User: A tryptophan sits among histidines and a leucine on the strands of my target, a head-tail adaptor protein from Streptomycetaceae.

The target sequence is: MTLHYTQTVVLLRAPFITDRYGNTTSDRDWDRSTRTTVRRVSVQPDTSAEDTGDRPVVVTGWRLVTRTGVDLDLAPGDRVVALGRVLDVDGDVARWTLGGRHHHTEARLKEVSG

My 76-residue starting minibinder is: SLPPSFGNLTDEELALQHQMVKFYNQEMLGKDFSLKKIDSIVKDFIKYLKRENPKVEPDEKLIKKILKIIIDFVNQ

Folding the sequences together gives this model.
């Protein structure tokens, strides 16, 4: 149970695509993404040990964790470049608080579908 | 911003602090989270850690040290 904040990641955010009638779609234009480099974070496997016994645990996702007092400009639908992969942010970004103040940030990551 | 004592910690101490923040928010809201109850809070936190990792060998002295900092902060 030790966090190692040694990784550098890139946060990616892309604008939504507008169709020819001016409607905003749910698709993103990843060719026009913005990039933000963040140093000294931890990316670790988000695995379950349930009913695995002596069998290898299959990694199905990752967890991005910041140091105390550090937040990220990250939201659902963003992507993260980490561990030589481009990963989707999987669900909400967890911003843990203590006494009404931000303590640290965590995000679940999954492989991009496709 | 958080006090300097929250950031000047070893990697192990930071990992404990992160788990304590989750423990506090998930299990201790509305309960007596004070120095008077420190020994019972330590026991409850160790149970919390063991739910995630049953094989953890907790350093109770270190846990108590870091928990006191959290307790003092939330009771300001």
């Amino acid at each position: 149970m030790t966090l190692h904040y040694t990784q550098t990641v890139v946060l990616l955010r892309a604008p939504f695509i507008t169709d020819r009638y001016g409607n905003t779609t749910s698709d993103r234009d990843w060719d026009r993404s913005t990039r933000t480099t963040v140093r000294r974070v931890s990316v670790q496997p988000d695995t379950s040990a349930e009913d695995t016994g002596d069998r290898p645990v299959v990694v199905t996702g990752w967890r991005l964790v910041t140091r105390t007092g550090v937040d990220l400009d990250l939201a659902p639908g963003d992507r993260v470049v980490a561990l030589g992969r481009v990963l989707d942010v999987d669900g909400d970004v967890a911003r843990w608080t203590l006494g009404g103040r931000h303590h640290h940030t965590e995000a679940r990551l999954k492989e991009v579908s496709g | 911003s958080l006090p300097p004592s929250f950031g000047n910690l070893t990697d192990e101490e930071l990992a404990l602090q992160h788990q304590m923040v989750k423990f506090y928010n998930q299990e201790m809201l509305g309960k007596d989270f004070s120095l008077k109850k420190i020994d019972s809070i330590v026991k409850d936190f160790i149970k919390y850690l063991k739910r995630e990792n049953p094989k953890v060998e907790p350093d109770e002295k270190l846990i108590k040290k870091i928990l006191k900092i959290i307790i003092d902060f939330v009771n300001q």

How do they meet?

Expert: The binder's first helix runs across target L3, T68, H103 and W96, while its third helix meets target L98. All structures and outcomes here are computed predictions, with nothing measured. Each variant makes swaps in the parent, the best binder so far.

User: Rate S to D at position 1 with Q to T at position 17 as positive, negative or null for affinity.

Expert: Strongly negative, by prediction. In the parent, S1 makes a backbone hydrogen bond to target R101, and Q17 hydrogen-bonds to target T68 and H103. The variant cannot be placed reliably, and neither swap can be blamed alone.

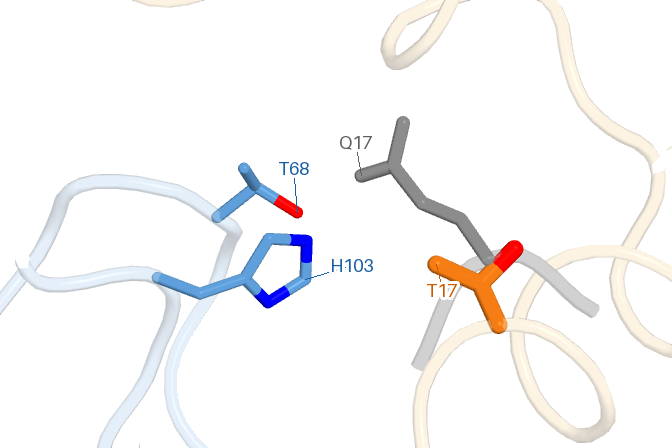
Q to T at position 17, with the old side chain gray, the new one orange, and target T68 and H103 blue. In every panel, a dashed line is a polar contact in that particular model; the text goes by what most predictions agree on, which may be fewer bonds.

User: Would L to A at position 49 with I to Q at position 70 strengthen the grip?

Expert: No, the predicted grip weakens. Binder L49 rests against target M1, and binder I70 against target L98. Both swaps remove nonpolar surface, a possible cause, though the variant's placement is uncertain.

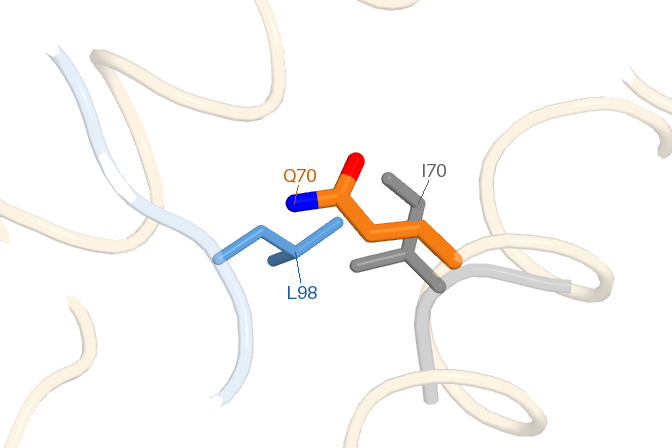
I to Q at position 70, beside target L98.

User: Classify F to H at position 73: enhancing, neutral or detrimental?

Expert: Detrimental, as modelled. Binder F73, on the third helix, lies against target L98. No dependable complex emerges, but a smaller, more polar ring probably suits that leucine less.

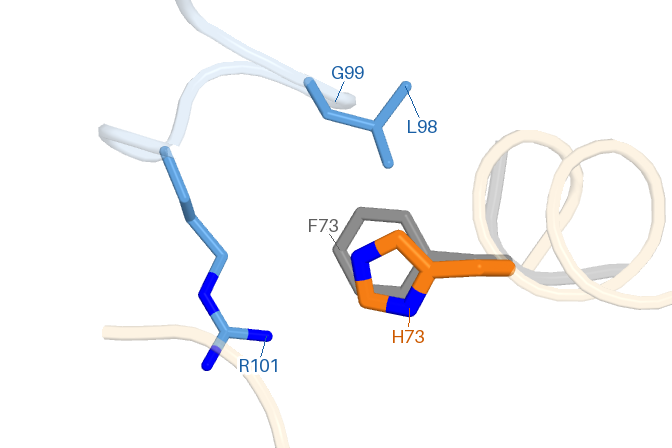
F to H at position 73, near target L98, G99 and R101.

User: What is your best estimate for D to W at position 11?

Expert: It weakens binding greatly, by this estimate. Binder D11 only grazes target T2, L3 and H4. Tryptophan may be too bulky there, but without a reliable pose the contacts cannot say.

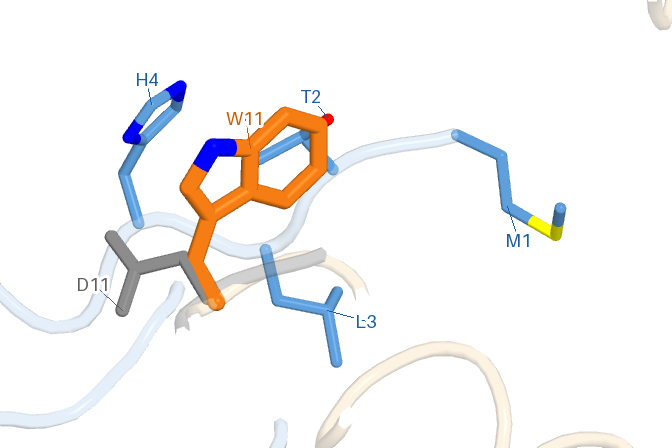
D to W at position 11, laid onto the parent's pose, near target M1 through H4.

User: Does V to S at position 74 bring stronger binding than the parent's?

Expert: No, predicted binding weakens. Binder V74 also helps surround target L98. Serine's contacts are uncertain, but its hydroxyl is presumably a poor partner for a hydrocarbon side chain.

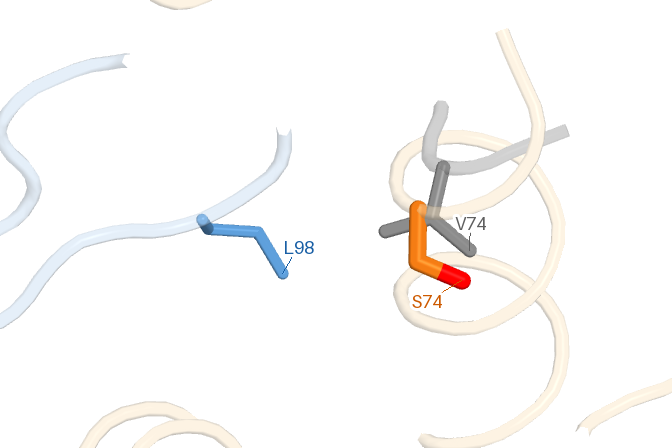
V to S at position 74, beside target L98.

User: How do you rate L to E at position 14?

Expert: Positive, by prediction, and this becomes the parent. Binder L14, on the first helix, only brushes target Y5 and T68. Glutamate settles against Y5, forms a salt bridge with target R67 and hydrogen-bonds to T68's backbone and side chain. These gains plausibly outweigh the bond binder Q17 loses to T68. Binder V21 also reaches target L98.

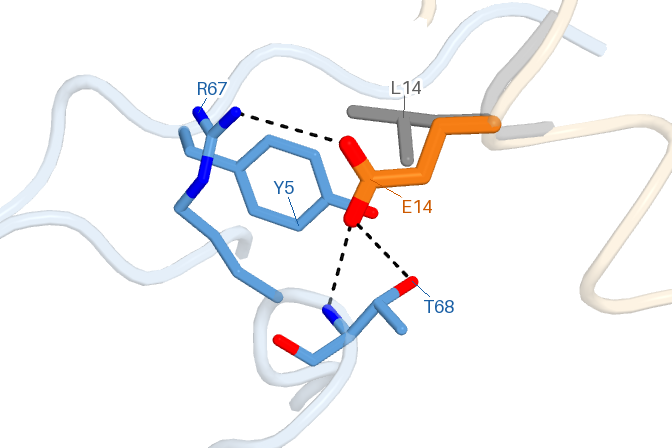
L to E at position 14, with target Y5, R67 and T68.

User: Would F to K at position 6 tighten the hold?

Expert: No, it is expected to loosen it. From a binder loop, F6 leans on target L98 and H103, whereas lysine finds no lasting contact. Binder P3 now touches L98, apparently too little to replace the ring.

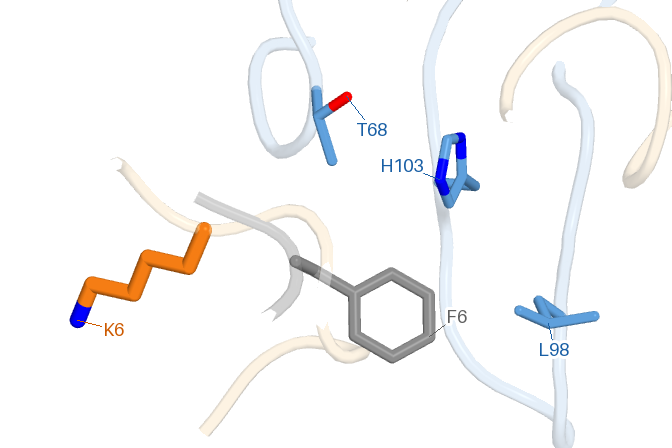
F to K at position 6, near target T68, L98 and H103.

User: Classify Q to L at position 17 with K to D at position 55.

Expert: Detrimental in the model. Leucine still touches target H103 but cannot keep glutamine's hydrogen bond, and loop position 55 loses a faint contact with target D51. Binder H18 trades target L3 for R67, and binder Q19 gains target M1. The missing bond may matter, though neither swap is isolated.

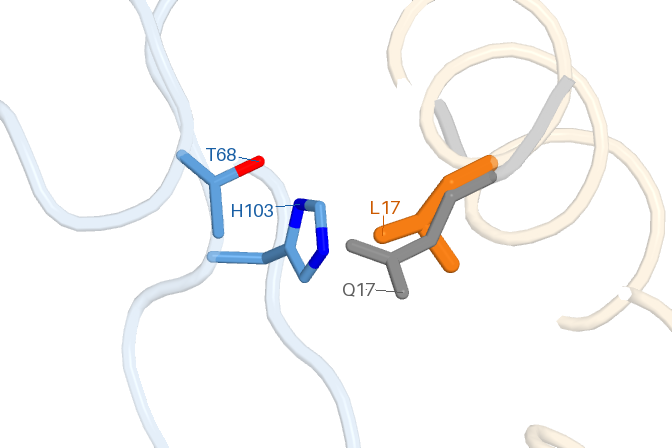
Q to L at position 17, with target T68 and H103.

User: Could you estimate the effect of H to T at position 18 with F to M at position 73?

Expert: Much weaker binding is predicted, with no trustworthy pose. Binder H18 nestles among target L3, H103 and H104, hydrogen-bonding to T68 and H104, while binder F73 meets target L98 and R101. Losing either ring could be costly.

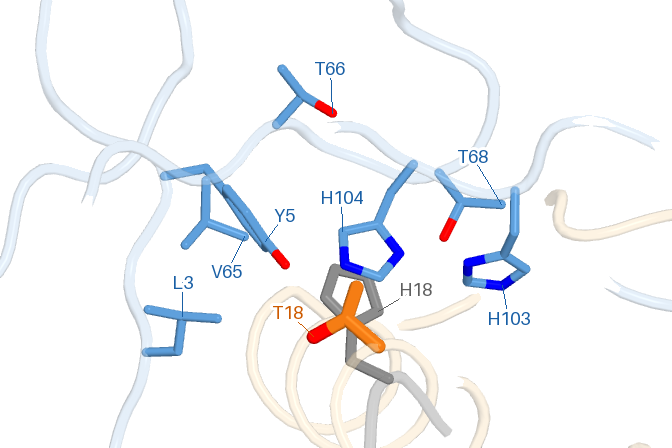
H to T at position 18, among target L3, T68, H103 and H104.

User: Does Q to L at position 26 give stronger binding?

Expert: Yes, computed binding is stronger, and the swap is kept. Both side chains lie against target W96 from the first helix. The partner is unchanged, so the likely explanation is that nonpolar leucine suits the indole ring better than an amide does.

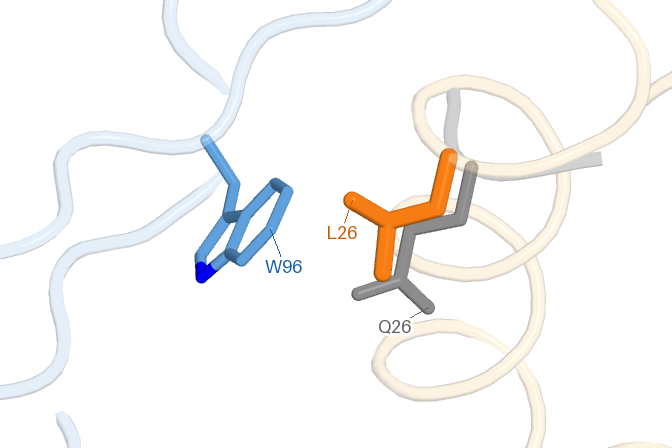
Q to L at position 26, beside target W96.

User: Rate L to M at position 49 for affinity.

Expert: Null, by prediction, so the parent stays. Methionine gives up leucine's contact with target M1, suggesting that this touch from the binder's second helix contributes little.

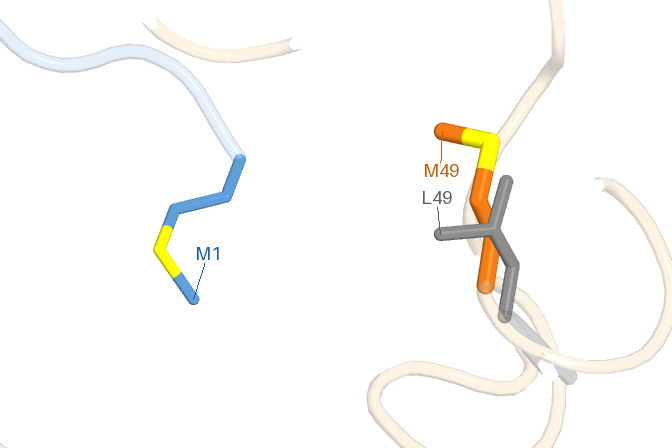
L to M at position 49, near target M1.

User: Would H to T at position 18 with Y to L at position 24 strengthen the grip?

Expert: No, the modelled grip is far weaker. Threonine touches target L3 and H104 but loses histidine's bond to T68 and its contact with H103. Leucine scarcely reaches target L98, where tyrosine rests, and binder F6 leaves target H103. Any of these losses could contribute.

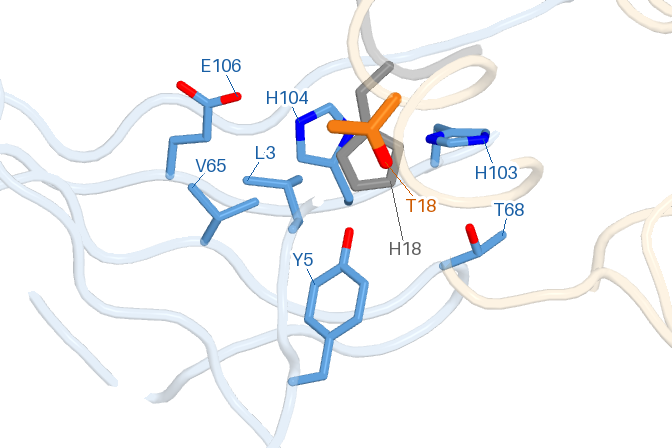
H to T at position 18, near target L3, T68, H103 and H104.

User: How would you classify G to L at position 7 with A to F at position 15?

Expert: Enhancing, as predicted, and both carry forward. In the binder's loop, leucine reaches target T68 where glycine has no stable contact. On the first helix, phenylalanine keeps alanine's contact with target L3 and adds M1. More buried surface probably helps, but the credit cannot be divided.

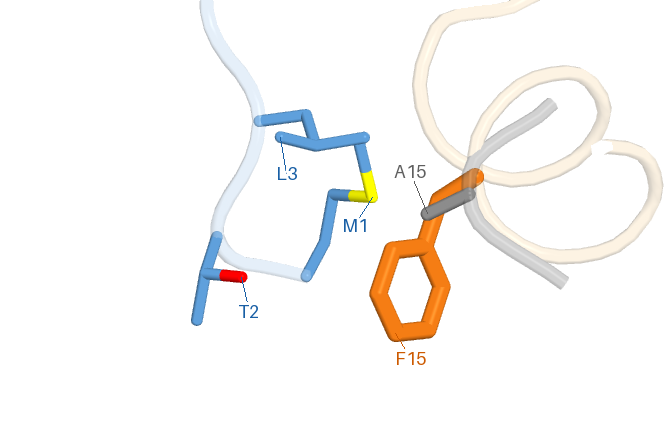
A to F at position 15, with target M1, T2 and L3.

User: Does Q to T at position 17, alone, strengthen, weaken or preserve binding, in your estimate?

Expert: It is expected to weaken it. The shorter threonine only skims target H103 and loses the hydrogen bond, and binder F6 slips off H103 too. New bonds from binder D11 to target H4 and binder H18 to target Y5 seem not to compensate.

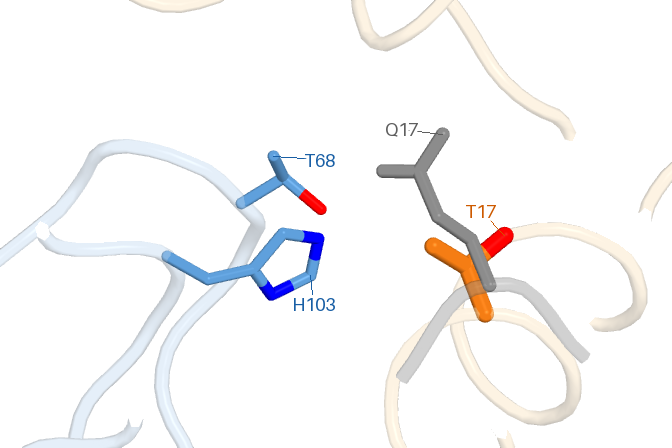
Q to T at position 17, beside target T68 and H103.

User: Does V to Y at position 21 bind better than the parent?

Expert: No, predicted binding falls sharply. Binder V21 sits against target H103 in the middle of the interface. The variant has no reliable placement, perhaps because a large ring cannot fit there.

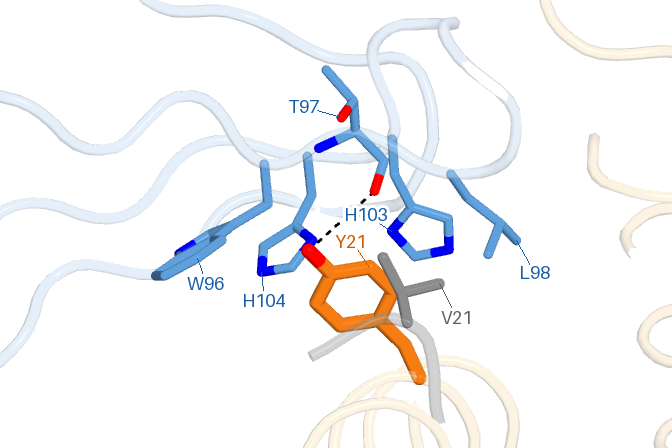
V to Y at position 21, among target W96, L98 and H103.

User: Is E to L at position 12 positive, negative or null?

Expert: Null in the model, and it is not kept. Binder E12 has no lasting target contact, and leucine merely brushes target L3, probably too lightly to matter.

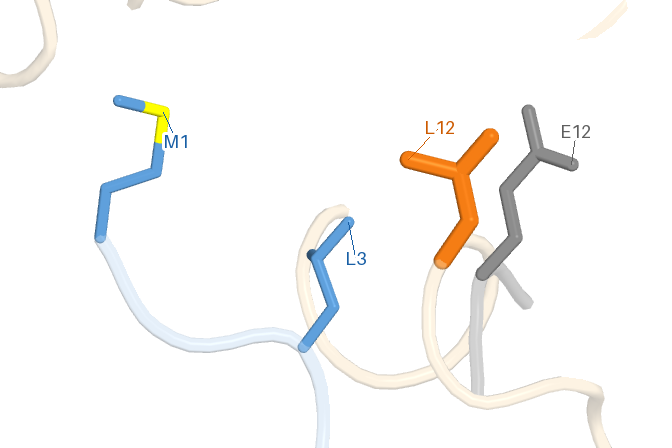
E to L at position 12, near target M1 and L3.

User: Would G to S at position 30 improve the grip?

Expert: No, predicted binding stays roughly level, and the parent stands. Neither residue engages the target steadily from this binder loop.

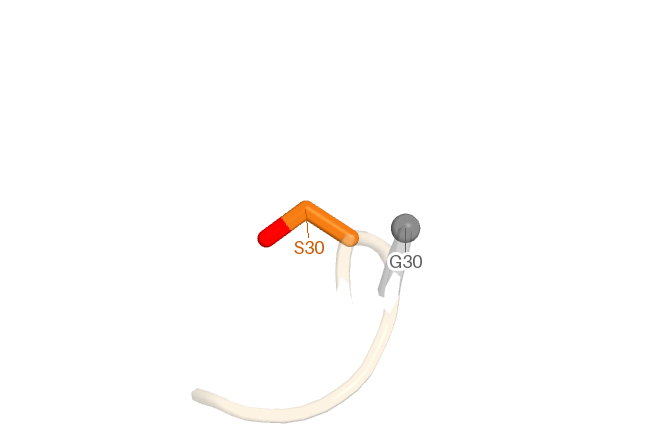
G to S at position 30, with the parent laid onto the new pose and no target residue close enough to draw.

User: Classify Q to F at position 17 with L to K at position 29.

Expert: Detrimental, by prediction. Phenylalanine meets target H103 without a hydrogen bond, and loop position 29 makes no stable contact either way. Binder F6 loses H103, while binder L2 and H18 gain target R101 and Y5 respectively. The lost bond is again plausible as a cause, though the pairing leaves doubt.

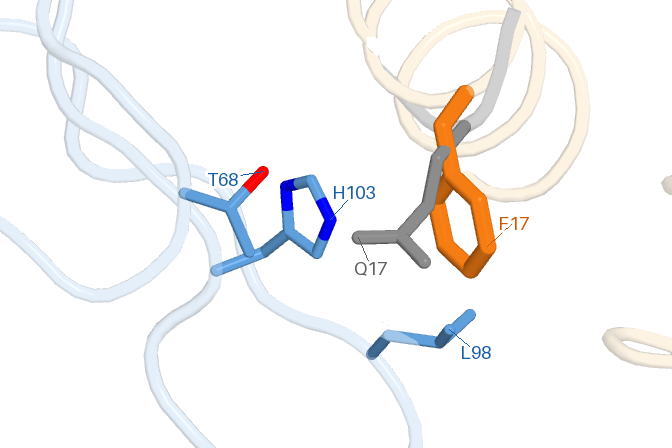
Q to F at position 17, with target T68, L98 and H103.

User: What is your estimate for H to L at position 18?

Expert: Weaker binding is predicted. Leucine stays against target H104 but loses the H103 contact and histidine's hydrogen bonds to target T68 and H104. This polar niche appears to need more than hydrophobic filling.

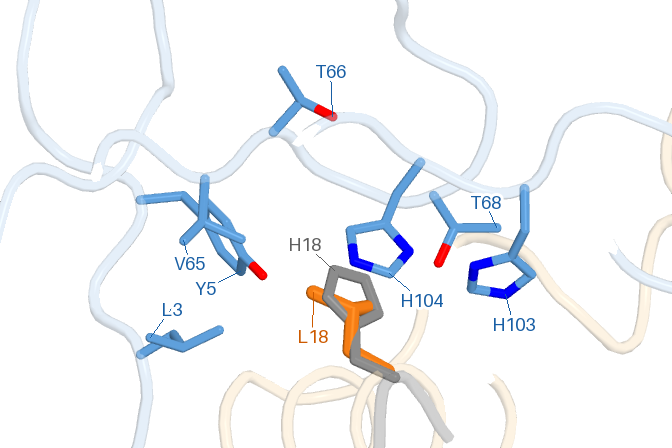
H to L at position 18, among target Y5, T68, H103 and H104.

User: Which design ranks best overall?

Expert: The best sequence is: SLPPSFLNLTDEEEFLQHQMVKFYNLEMLGKDFSLKKIDSIVKDFIKYLKRENPKVEPDEKLIKKILKIIIDFVNQ

It carries G to L at position 7, L to E at position 14, A to F at position 15 and Q to L at position 26. It is predicted to bind far better than the start, with a confidently modelled interface.

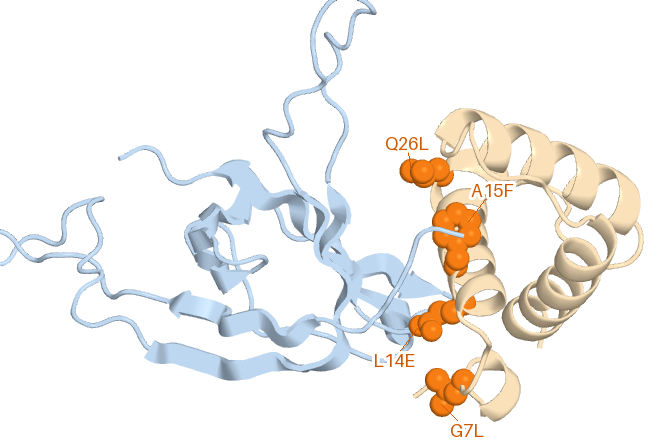
The whole final complex, target pale blue and binder pale orange, with side chains that differ from the start as orange spheres.

User: What does this target want from a binder?

Expert: The predictions favor a polar centre on the first helix: E14 for target R67 and T68, Q17 bonding to target H103, and H18 bonding to target T68 and H104, with compact V21 alongside. Around it they favor nonpolar cover: binder F6, F73 and V74, probably with Y24 and I70, around target L98; binder L26 on target W96; and binder L7 and F15, judged only together, on target T68, M1 and L3. They disfavor polar replacements around target L98, large aromatics at binder positions 11 and 21, and giving up the hydrogen bonds at binder positions 17 and 18.